This site on a DUF2283 domain-containing protein from Bacillales posed a mixed chemical problem: hydrophobic side chains lay beside exposed backbone, flanked by acidic and basic residues. An antibody Fv had to cover the nonpolar surface while satisfying the polar groups around it. All structures and binding changes described here were computational predictions, not experimental observations.

Target sequence: MYVQKENEKINYDKEHDVLYIFIGPPRMAYEDEVSPGIFLRKDDDTDEVIGAIIMGYRKIDIDHLINVIPFQIDFKRINEQFIN

Starting Fv: VH: QVQLLESGGKLVKPGGSLRLSCAASGFTFDDDSMIWIRQAPGKGLEWISYIGSLGLIKIYADSLMGRFTISRDNAKNSLYLQMNSLRTEDTAVYYCAREEVVYDDSGTEVEKIGHWGQGTLVTVSS VL: DIVMTQSPLSLPVTPGEPASISCRSSQSLLYSDGNNYLEWYLQKPGQSPQLLIYLASNRASGVPDRFSGSGSGTDFTLKISRVEAEDAGVYYCMQSLRYKRTFGGGTKVEIK

A model of the two together, with the target as the first chain:
């Protein structure tokens, strides 16, 4: 299960190893693959980055995620609360 | 009643570091995202940083060049801004502010900046 | 970045007279939900900013009826139907379409 707040939402699909990150209020988004298996959620109207989808999360190097995702993520806390 | 109270602003030399605090009361702090906004003396307002309600997601203005770190401690109802490698252009009153969720007539969720603190002055000077 | 341009820079007003402040954005603030993501703030002398208007036309709680916001897309107006002494200060528009909010340069309203 996951813990959800109104303006910050993290969801981990353990069966498929996919981490979903949602920033701010719900908005219509498209997915922009910036690296194999790493997608930025972008606002349909403004192209603003409003989240991320990370496939194969447990296998991806954290330093690579930091390089391609333009917002700061507390990976240590995410791993403690959602992965382990 | 909602209150936001900044503290920690003082005179520092260029290259120095400073940590600002913002004490929150009168609302459920961990439901809301928080932001820092600054105002140089005699100048306009500049948004500088955002932190999500859980503290997991952080966004910074590009002008900060990685020198500032936003954080929060939801158990203490407190927001922080760690400022490093300070420059004279960082001289400003720093405000913390609360993003409040409202809904329009159609039920669409919208955020507005509902409350601002009183500000704390940071002066960066030789 | 979305650039916000305000006019006039200074607005001397006689008490009881109307006042009008213009704000223009470099990009449309009209979102697909039909809302214009523009806010107006007043910073009274020696105080922090306070919210007056959100979504271009909605008055925030406790804001008097004499304040009204209008406009759509890139052109927005704040009107004060009858200026009072406590309305003196600097007025800012702000776009809230993007996370990186940007503010207009301000309009100083002075009571003559």
């Amino acid at each position: 299960m996951y813990v959800q707040k109104e303006n910050e939402k993290i969801n981990y699909d353990k069966e498929h190893d996919v981490l979903y990150i949602f920033i701010g209020p719900p908005r219509m988004a498209y997915e922009d693959e910036v690296s194999p298996g790493i997608f930025l959620r972008k606002d349909d109207d403004t192209d603003e980055v409003i989240g991320a989808i990370i496939m194969g999360y447990r296998k991806i190097d954290i330093d690579h995620l930091i390089n391609v995702i333009p917002f700061q993520i507390d990976f240590k806390r995410i791993n403690e609360q959602f992965i382990n | 009643q909602v209150q936001l109270l900044e503290s920690g602003g003082k005179l520092v030399k260029p290259g120095g570091s400073l940590r600002l605090s913002c004490a929150a009361s009168g609302f459920t702090f961990d439901d809301d995202s928080m932001i820092w906004i600054r105002q140089a003396p005699g100048k306009g307002l500049e948004w500088i940083s955002y932190i999500g309600s859980l503290g997991l997601i952080k966004i910074y203005a590009d002008s900060l060049m990685g020198r500032f770190t936003i954080s929060r401690d939801n158990a203490k109802n407190s927001l922080y801004l760690q400022m490093n490698s300070l420059r004279t252009e960082d001289t400003a009153v720093y405000y913390c502010a609360r993003e409040e969720v409202v809904y329009d007539d159609s039920g669409t969720e919208v955020e507005k900046i509902g409350h601002w603190g009183q500000g704390t002055l940071v002066t960066v000077s030789s | 970045d979305i650039v916000m341009t305000q006019s006039p820079l200074s607005l001397p007003v006689t008490p009881g007279e109307p006042a009008s402040i213009s704000c223009r954005s470099s990009q449309s603030l009209l979102y697909s939900d039909g809302n214009n993501y523009l806010e107006w703030y007043l910073q009274k002398p020696g105080q922090s900013p306070q919210l007056l208007i959100y979504l271009a036309s909605n008055r925030a709680s406790g804001v008097p009826d004499r304040f009204s916001g209008s406009g759509s897309g890139t052109d927005f107006t704040l009107k004060i139907s009858r200026v009072e002494a406590e309305d003196a200060g600097v007025y800012y528009c702000m776009q809230s379409l993007r996370y990186k909010r940007t503010f207009g340069g301000g309009t100083k309203v002075e009571i003559k």

H: and L: mark heavy- and light-chain residues, numbered sequentially along each chain, and unprefixed residues belong to the target. In the starting model, CDR-H2 lay against E8, I10, I21, I23 and the stretch from F71 to I78. The light chain met R27 and the acidic region from D43 to E48. Each mutant was built on, and compared with, the running best.

## Mutant 1: CDR-L3

L:Y99->T outperformed the starting design in silico and became the running best. The tyrosine had packed against I23 and hydrogen-bonded to the G24 backbone. Threonine gave up both contacts, but kept the backbone hydrogen bond to E48 and added a side-chain bond to it. A short hydroxyl side chain apparently suited this acidic neighbor better.

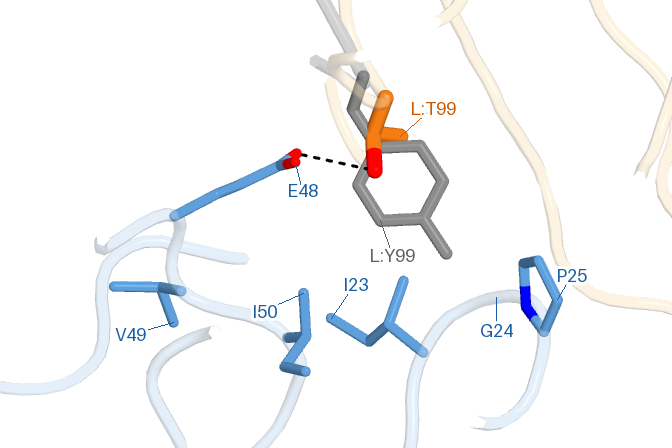
L:Y99->T near I23, G24 and E48, with the old side chain in gray, the new in orange and target residues in blue. The close-ups each come from a single predicted structure, whose polar contacts are dashed; the text goes by what most predictions agree on, which may be fewer bonds.

## Mutant 2: CDR-H2 and CDR-L1

H:Y50->K/L:Y31->L/L:S32->N underperformed by a wide margin in silico. Leucine lost the tyrosine's contacts with D43 and T46, including the hydrogen bond to D43. H:K50 found no stable partner where tyrosine had grazed I23 and G24. L:N32 gained contacts with D45, but the individual effects could not be separated.

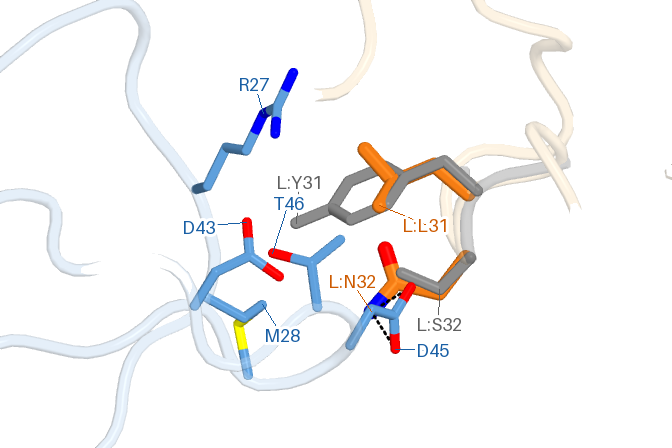
L:Y31->L/L:S32->N beside R27, D43, D45 and T46.

## Mutant 3: CDR-H2, CDR-H3 and CDR-L1

In silico, H:L56->W/H:E109->I/L:Y31->E underperformed the running best. Tryptophan extended its packing to E8, I10, Q81 and F82, and isoleucine reached E6. L:E31 formed a salt bridge with R27, but lost the D43 hydrogen bond and placed a negative charge near D43 and D45. That repulsion may have outweighed the added packing.

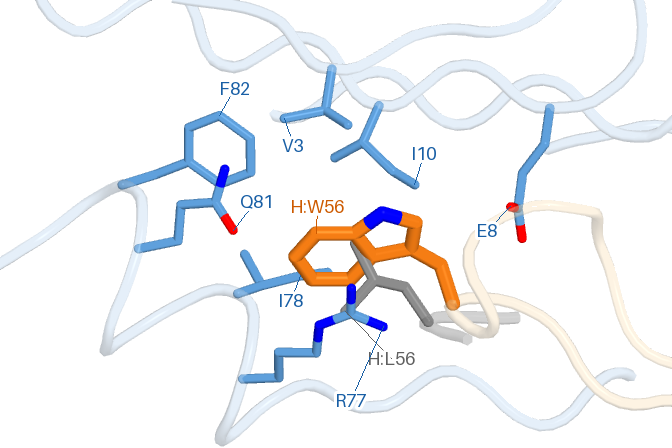
H:L56->W among E8, I10, R77, I78, Q81 and F82.

## Mutant 4: CDR-H2 and CDR-L1

H:L54->K/H:L56->K/L:Y37->D markedly underperformed in silico. H:K54 lost the leucine's packing on E8 and its backbone hydrogen bond to R77. H:K56 bonded to Q81 but no longer packed against I78, while L:D37 paired with R27. Positive charges near R77, in place of nonpolar side chains, were a plausible cause.

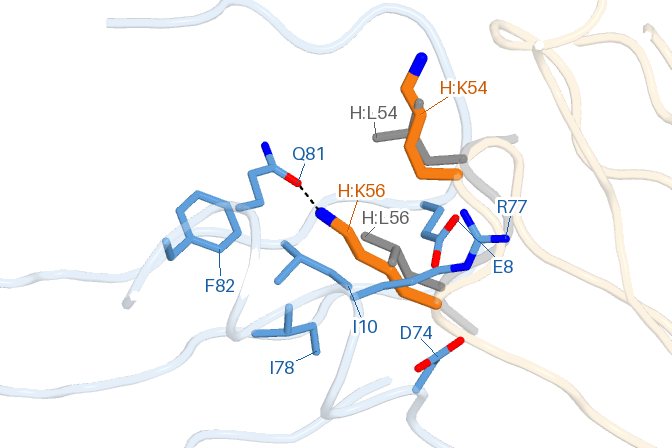
H:L54->K/H:L56->K near E8, I10, R77 and Q81.

## Mutant 5: CDR-L1

The single replacement L:Y31->H underperformed in silico. Histidine hydrogen-bonded to both D43 and D45, yet lost the tyrosine's packing against D43 and T46. Hydrogen bonding seemingly did not compensate for the smaller ring.

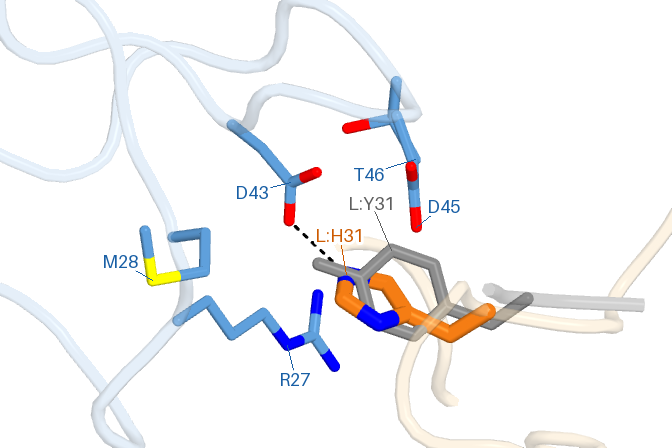
L:Y31->H beside R27, D43, D45 and T46.

## Mutant 6: CDR-H2 and CDR-L1

H:L56->P/H:K58->G/L:Y31->F underperformed severely in silico, and the complex could not be modelled reliably. H:L56 and H:K58 had paired backbone to backbone with D74 and Q72, respectively. Proline lacks an amide hydrogen and glycine adds flexibility, so either could have disturbed this pairing. Phenylalanine also removed the hydroxyl available to D43, leaving the cause unresolved.

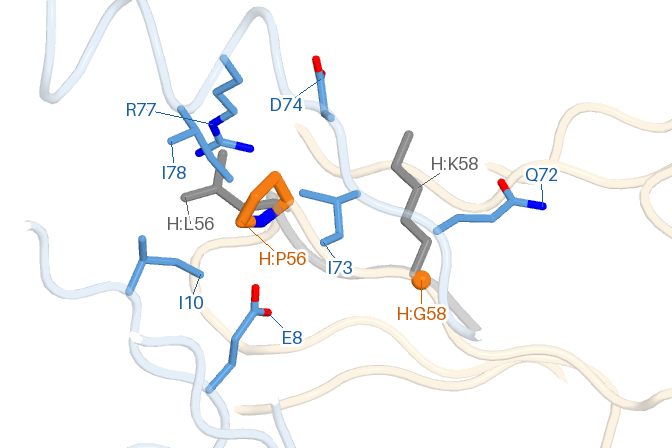
H:L56->P/H:K58->G near Q72, D74 and R77.

## Mutant 7: CDR-H1

H:D30->T matched the running best in silico and was not retained. The aspartate had only brushed N7 in this background, and threonine made no persistent contact, so little changed at the interface.

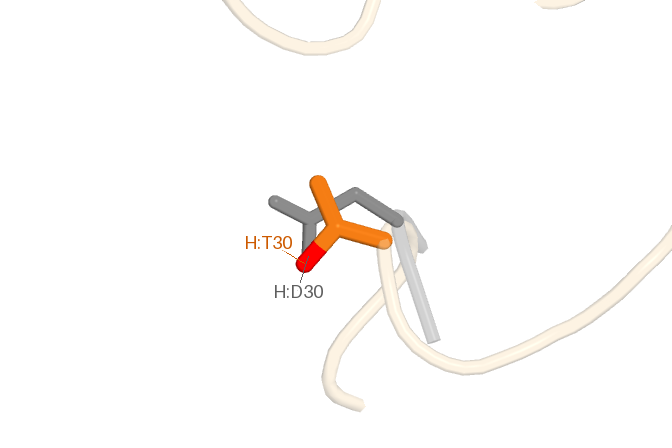
H:D30->T, with no target residue near enough to be drawn.

## Mutant 8: CDR-H3

With H:E109->L, the Fv outperformed the running best in silico and took its place. Leucine kept the packing on P25 and P26 and added E6. A nonpolar side chain probably suited the prolines and avoided like charge near E6. Elsewhere, H:D30 and H:D31 formed salt bridges with K5 and H:S53 packed against it, while H:L56 lost I78.

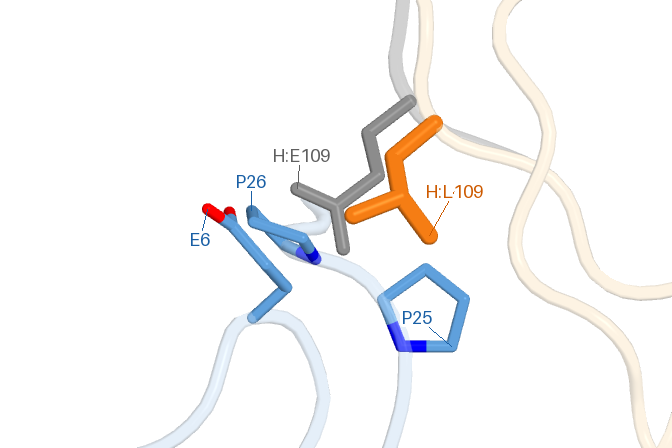
H:E109->L beside E6, P25 and P26.

## Mutant 9: CDR-L1

On its own, L:Y31->F strongly underperformed in silico. The ring still packed against R27, D43 and D45, but the D43 hydrogen bond and T46 contact disappeared, as did H:L109 packing on P26. Together with the histidine result, this suggested that the position needed both a large ring and a hydrogen-bond donor.

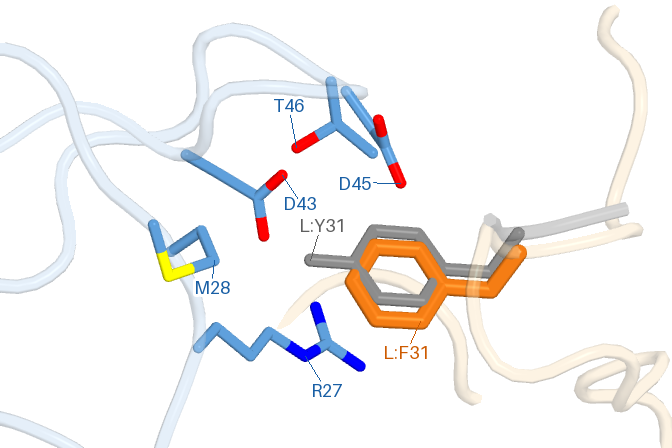
L:Y31->F beside R27, D43, D45 and T46.

## Mutant 10: CDR-H2

H:Y50->W/H:S53->E/H:K58->S outperformed the running best in silico, and all three replacements were carried forward. Glutamate kept the serine's contacts and added hydrogen bonds to the backbone of E6, N7 and E8, which may have offset its proximity to the E8 charge. Tryptophan packed on I23, as tyrosine had. H:S58 lost packing against Q72 but preserved the backbone pairing. No replacement could be credited individually.

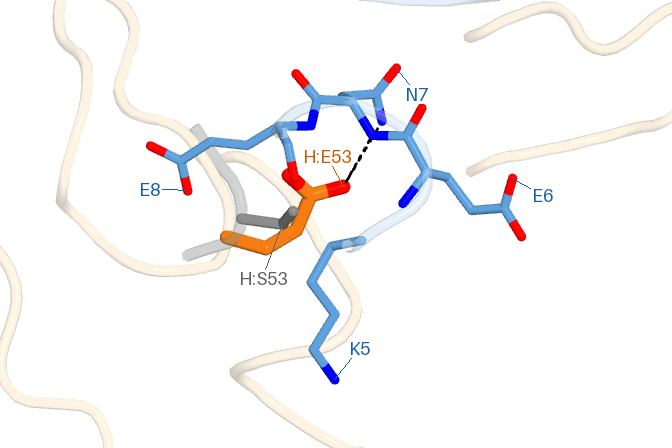
H:S53->E beside K5, E6, N7 and E8.

## Mutant 11: CDR-H1 and CDR-H2

H:S33->Q/H:G52->N/H:L56->Y substantially underperformed in silico. Tyrosine gained packing on I10, I78, Q81 and F82 but lost the backbone hydrogen bond to E8. H:Q33 and H:N52 grazed K9, whereas their smaller predecessors had grazed N7 and E8. H:E53 exchanged its K5 and N7 backbone contacts for a salt bridge with K9, and H:D31 lost K5. The added bulk may have shifted the loops against the target.

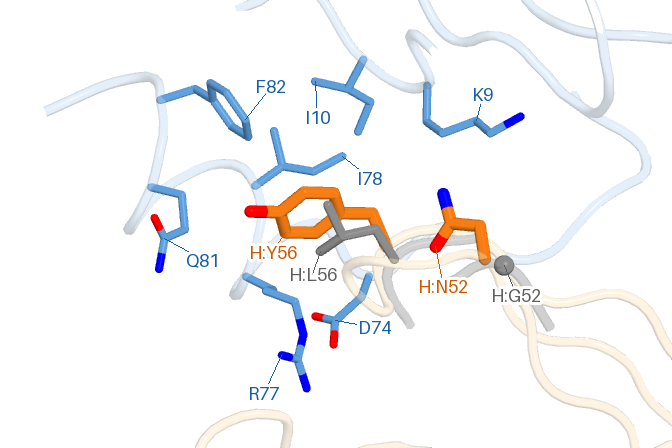
H:G52->N/H:L56->Y near K9, I10, R77 and F82.

## Mutant 12: CDR-L1

L:Y37->D left performance essentially unchanged in silico and was set aside. A salt bridge with R27 replaced a marginal contact, its benefit perhaps cancelled by the cost of desolvating the charges. This neutral result pointed to the lysines as the likelier liability in mutant 4.

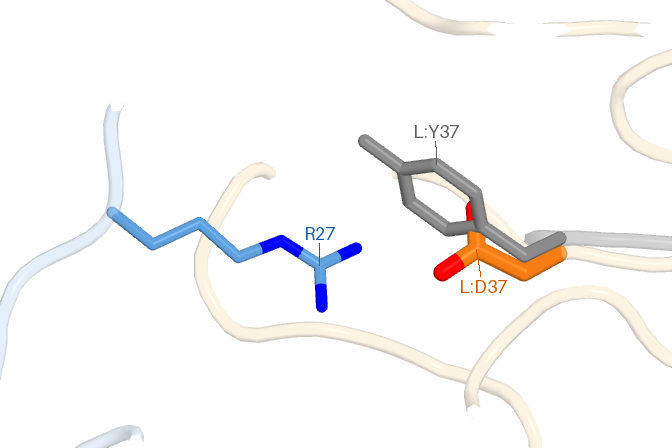
L:Y37->D beside R27.

## Mutant 13: CDR-H2

H:I57->L performed on a par with the running best in silico, so isoleucine stayed. Leucine lost I23 but retained packing on E8, I10, I21, F71 and I73, along with the backbone bond to E8. This hydrophobic patch appeared to accept either isomer.

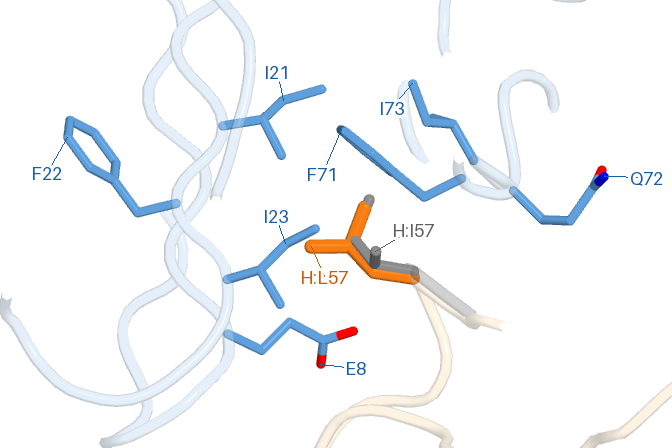
H:I57->L among E8, I21, I23, F71 and I73.

## Mutant 14: CDR-L3

No clear change in silico followed L:R98->L, which was not kept. Both side chains packed against T46 and E48. Arginine had formed no salt bridge with E48, which may explain why its charge was dispensable.

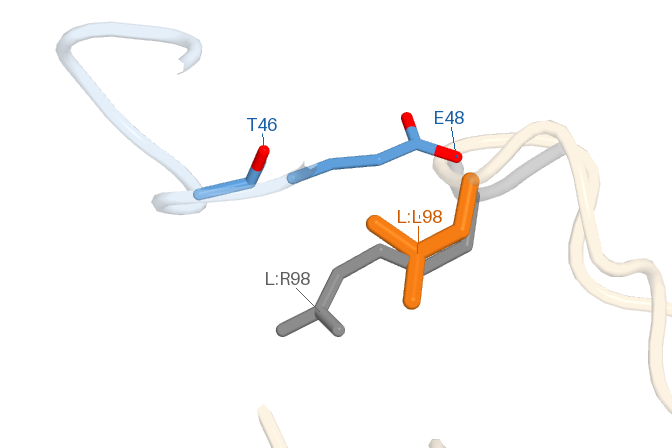
L:R98->L beside T46 and E48.

## Mutant 15: CDR-H2

H:L56->F drew level with the running best in silico and was not adopted. Phenylalanine preserved the backbone bonds to E8 and D74 and extended packing beyond R77 to E8, I10, I78 and F82, while H:L54 lost packing on E8. The broader contact brought no predicted gain.

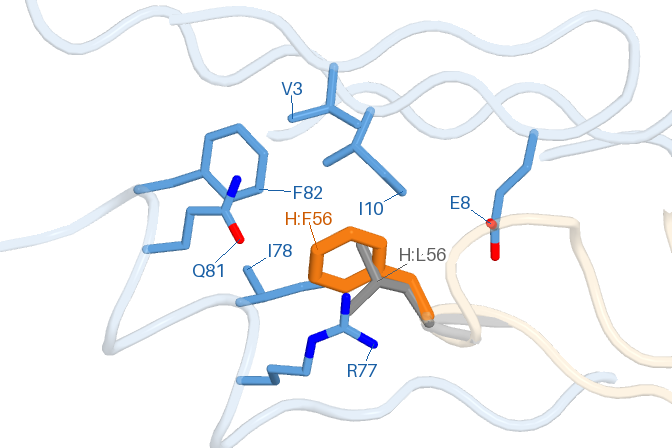
H:L56->F among E8, I10, R77, I78 and F82.

## Final design and target preferences

The best design was mutant 10, carrying H:Y50->W/H:S53->E/H:K58->S/H:E109->L/L:Y99->T. It far outperformed the starting Fv in silico, with a confidently modelled interface.

Final Fv: VH: QVQLLESGGKLVKPGGSLRLSCAASGFTFDDDSMIWIRQAPGKGLEWISWIGELGLISIYADSLMGRFTISRDNAKNSLYLQMNSLRTEDTAVYYCAREEVVYDDSGTLVEKIGHWGQGTLVTVSS VL: DIVMTQSPLSLPVTPGEPASISCRSSQSLLYSDGNNYLEWYLQKPGQSPQLLIYLASNRASGVPDRFSGSGSGTDFTLKISRVEAEDAGVYYCMQSLRTKRTFGGGTKVEIK

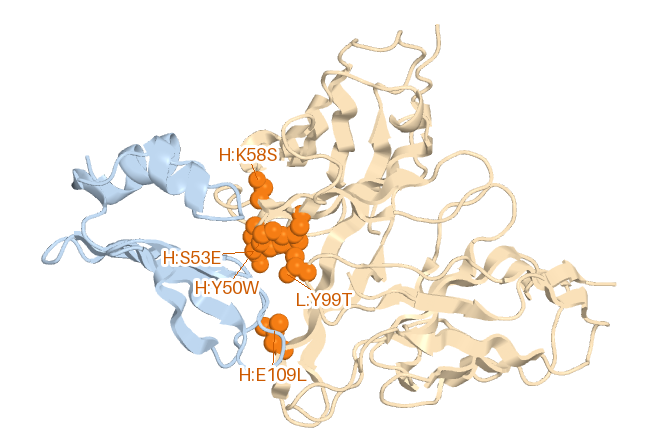
The final complex, with the target in pale blue, the binder in pale orange and side chains differing from the start as orange spheres.

The predictions favored a CDR-H2 that kept its backbone bonds to E8, Q72, D74 and R77. Its side chains were nonpolar at H:54 and H:56, with isoleucine or leucine at H:57 against I10, I21, F71 and I73. The preferred combination also placed tryptophan at H:50 against I23, glutamate at H:53 along the E6 to E8 backbone, and serine at H:58. Beyond that loop, the models favored leucine at H:109 by E6 and P25, threonine at L:99 for E48, and especially tyrosine at L:31 for D43.

The predictions argued against replacing L:Y31 and, less directly because these came in combinations, against lysines near R77, proline or glycine in the paired backbone segment, and added bulk at H:33 and H:52. An extra salt bridge to R27 or a larger ring at H:56 offered no predicted advantage alone.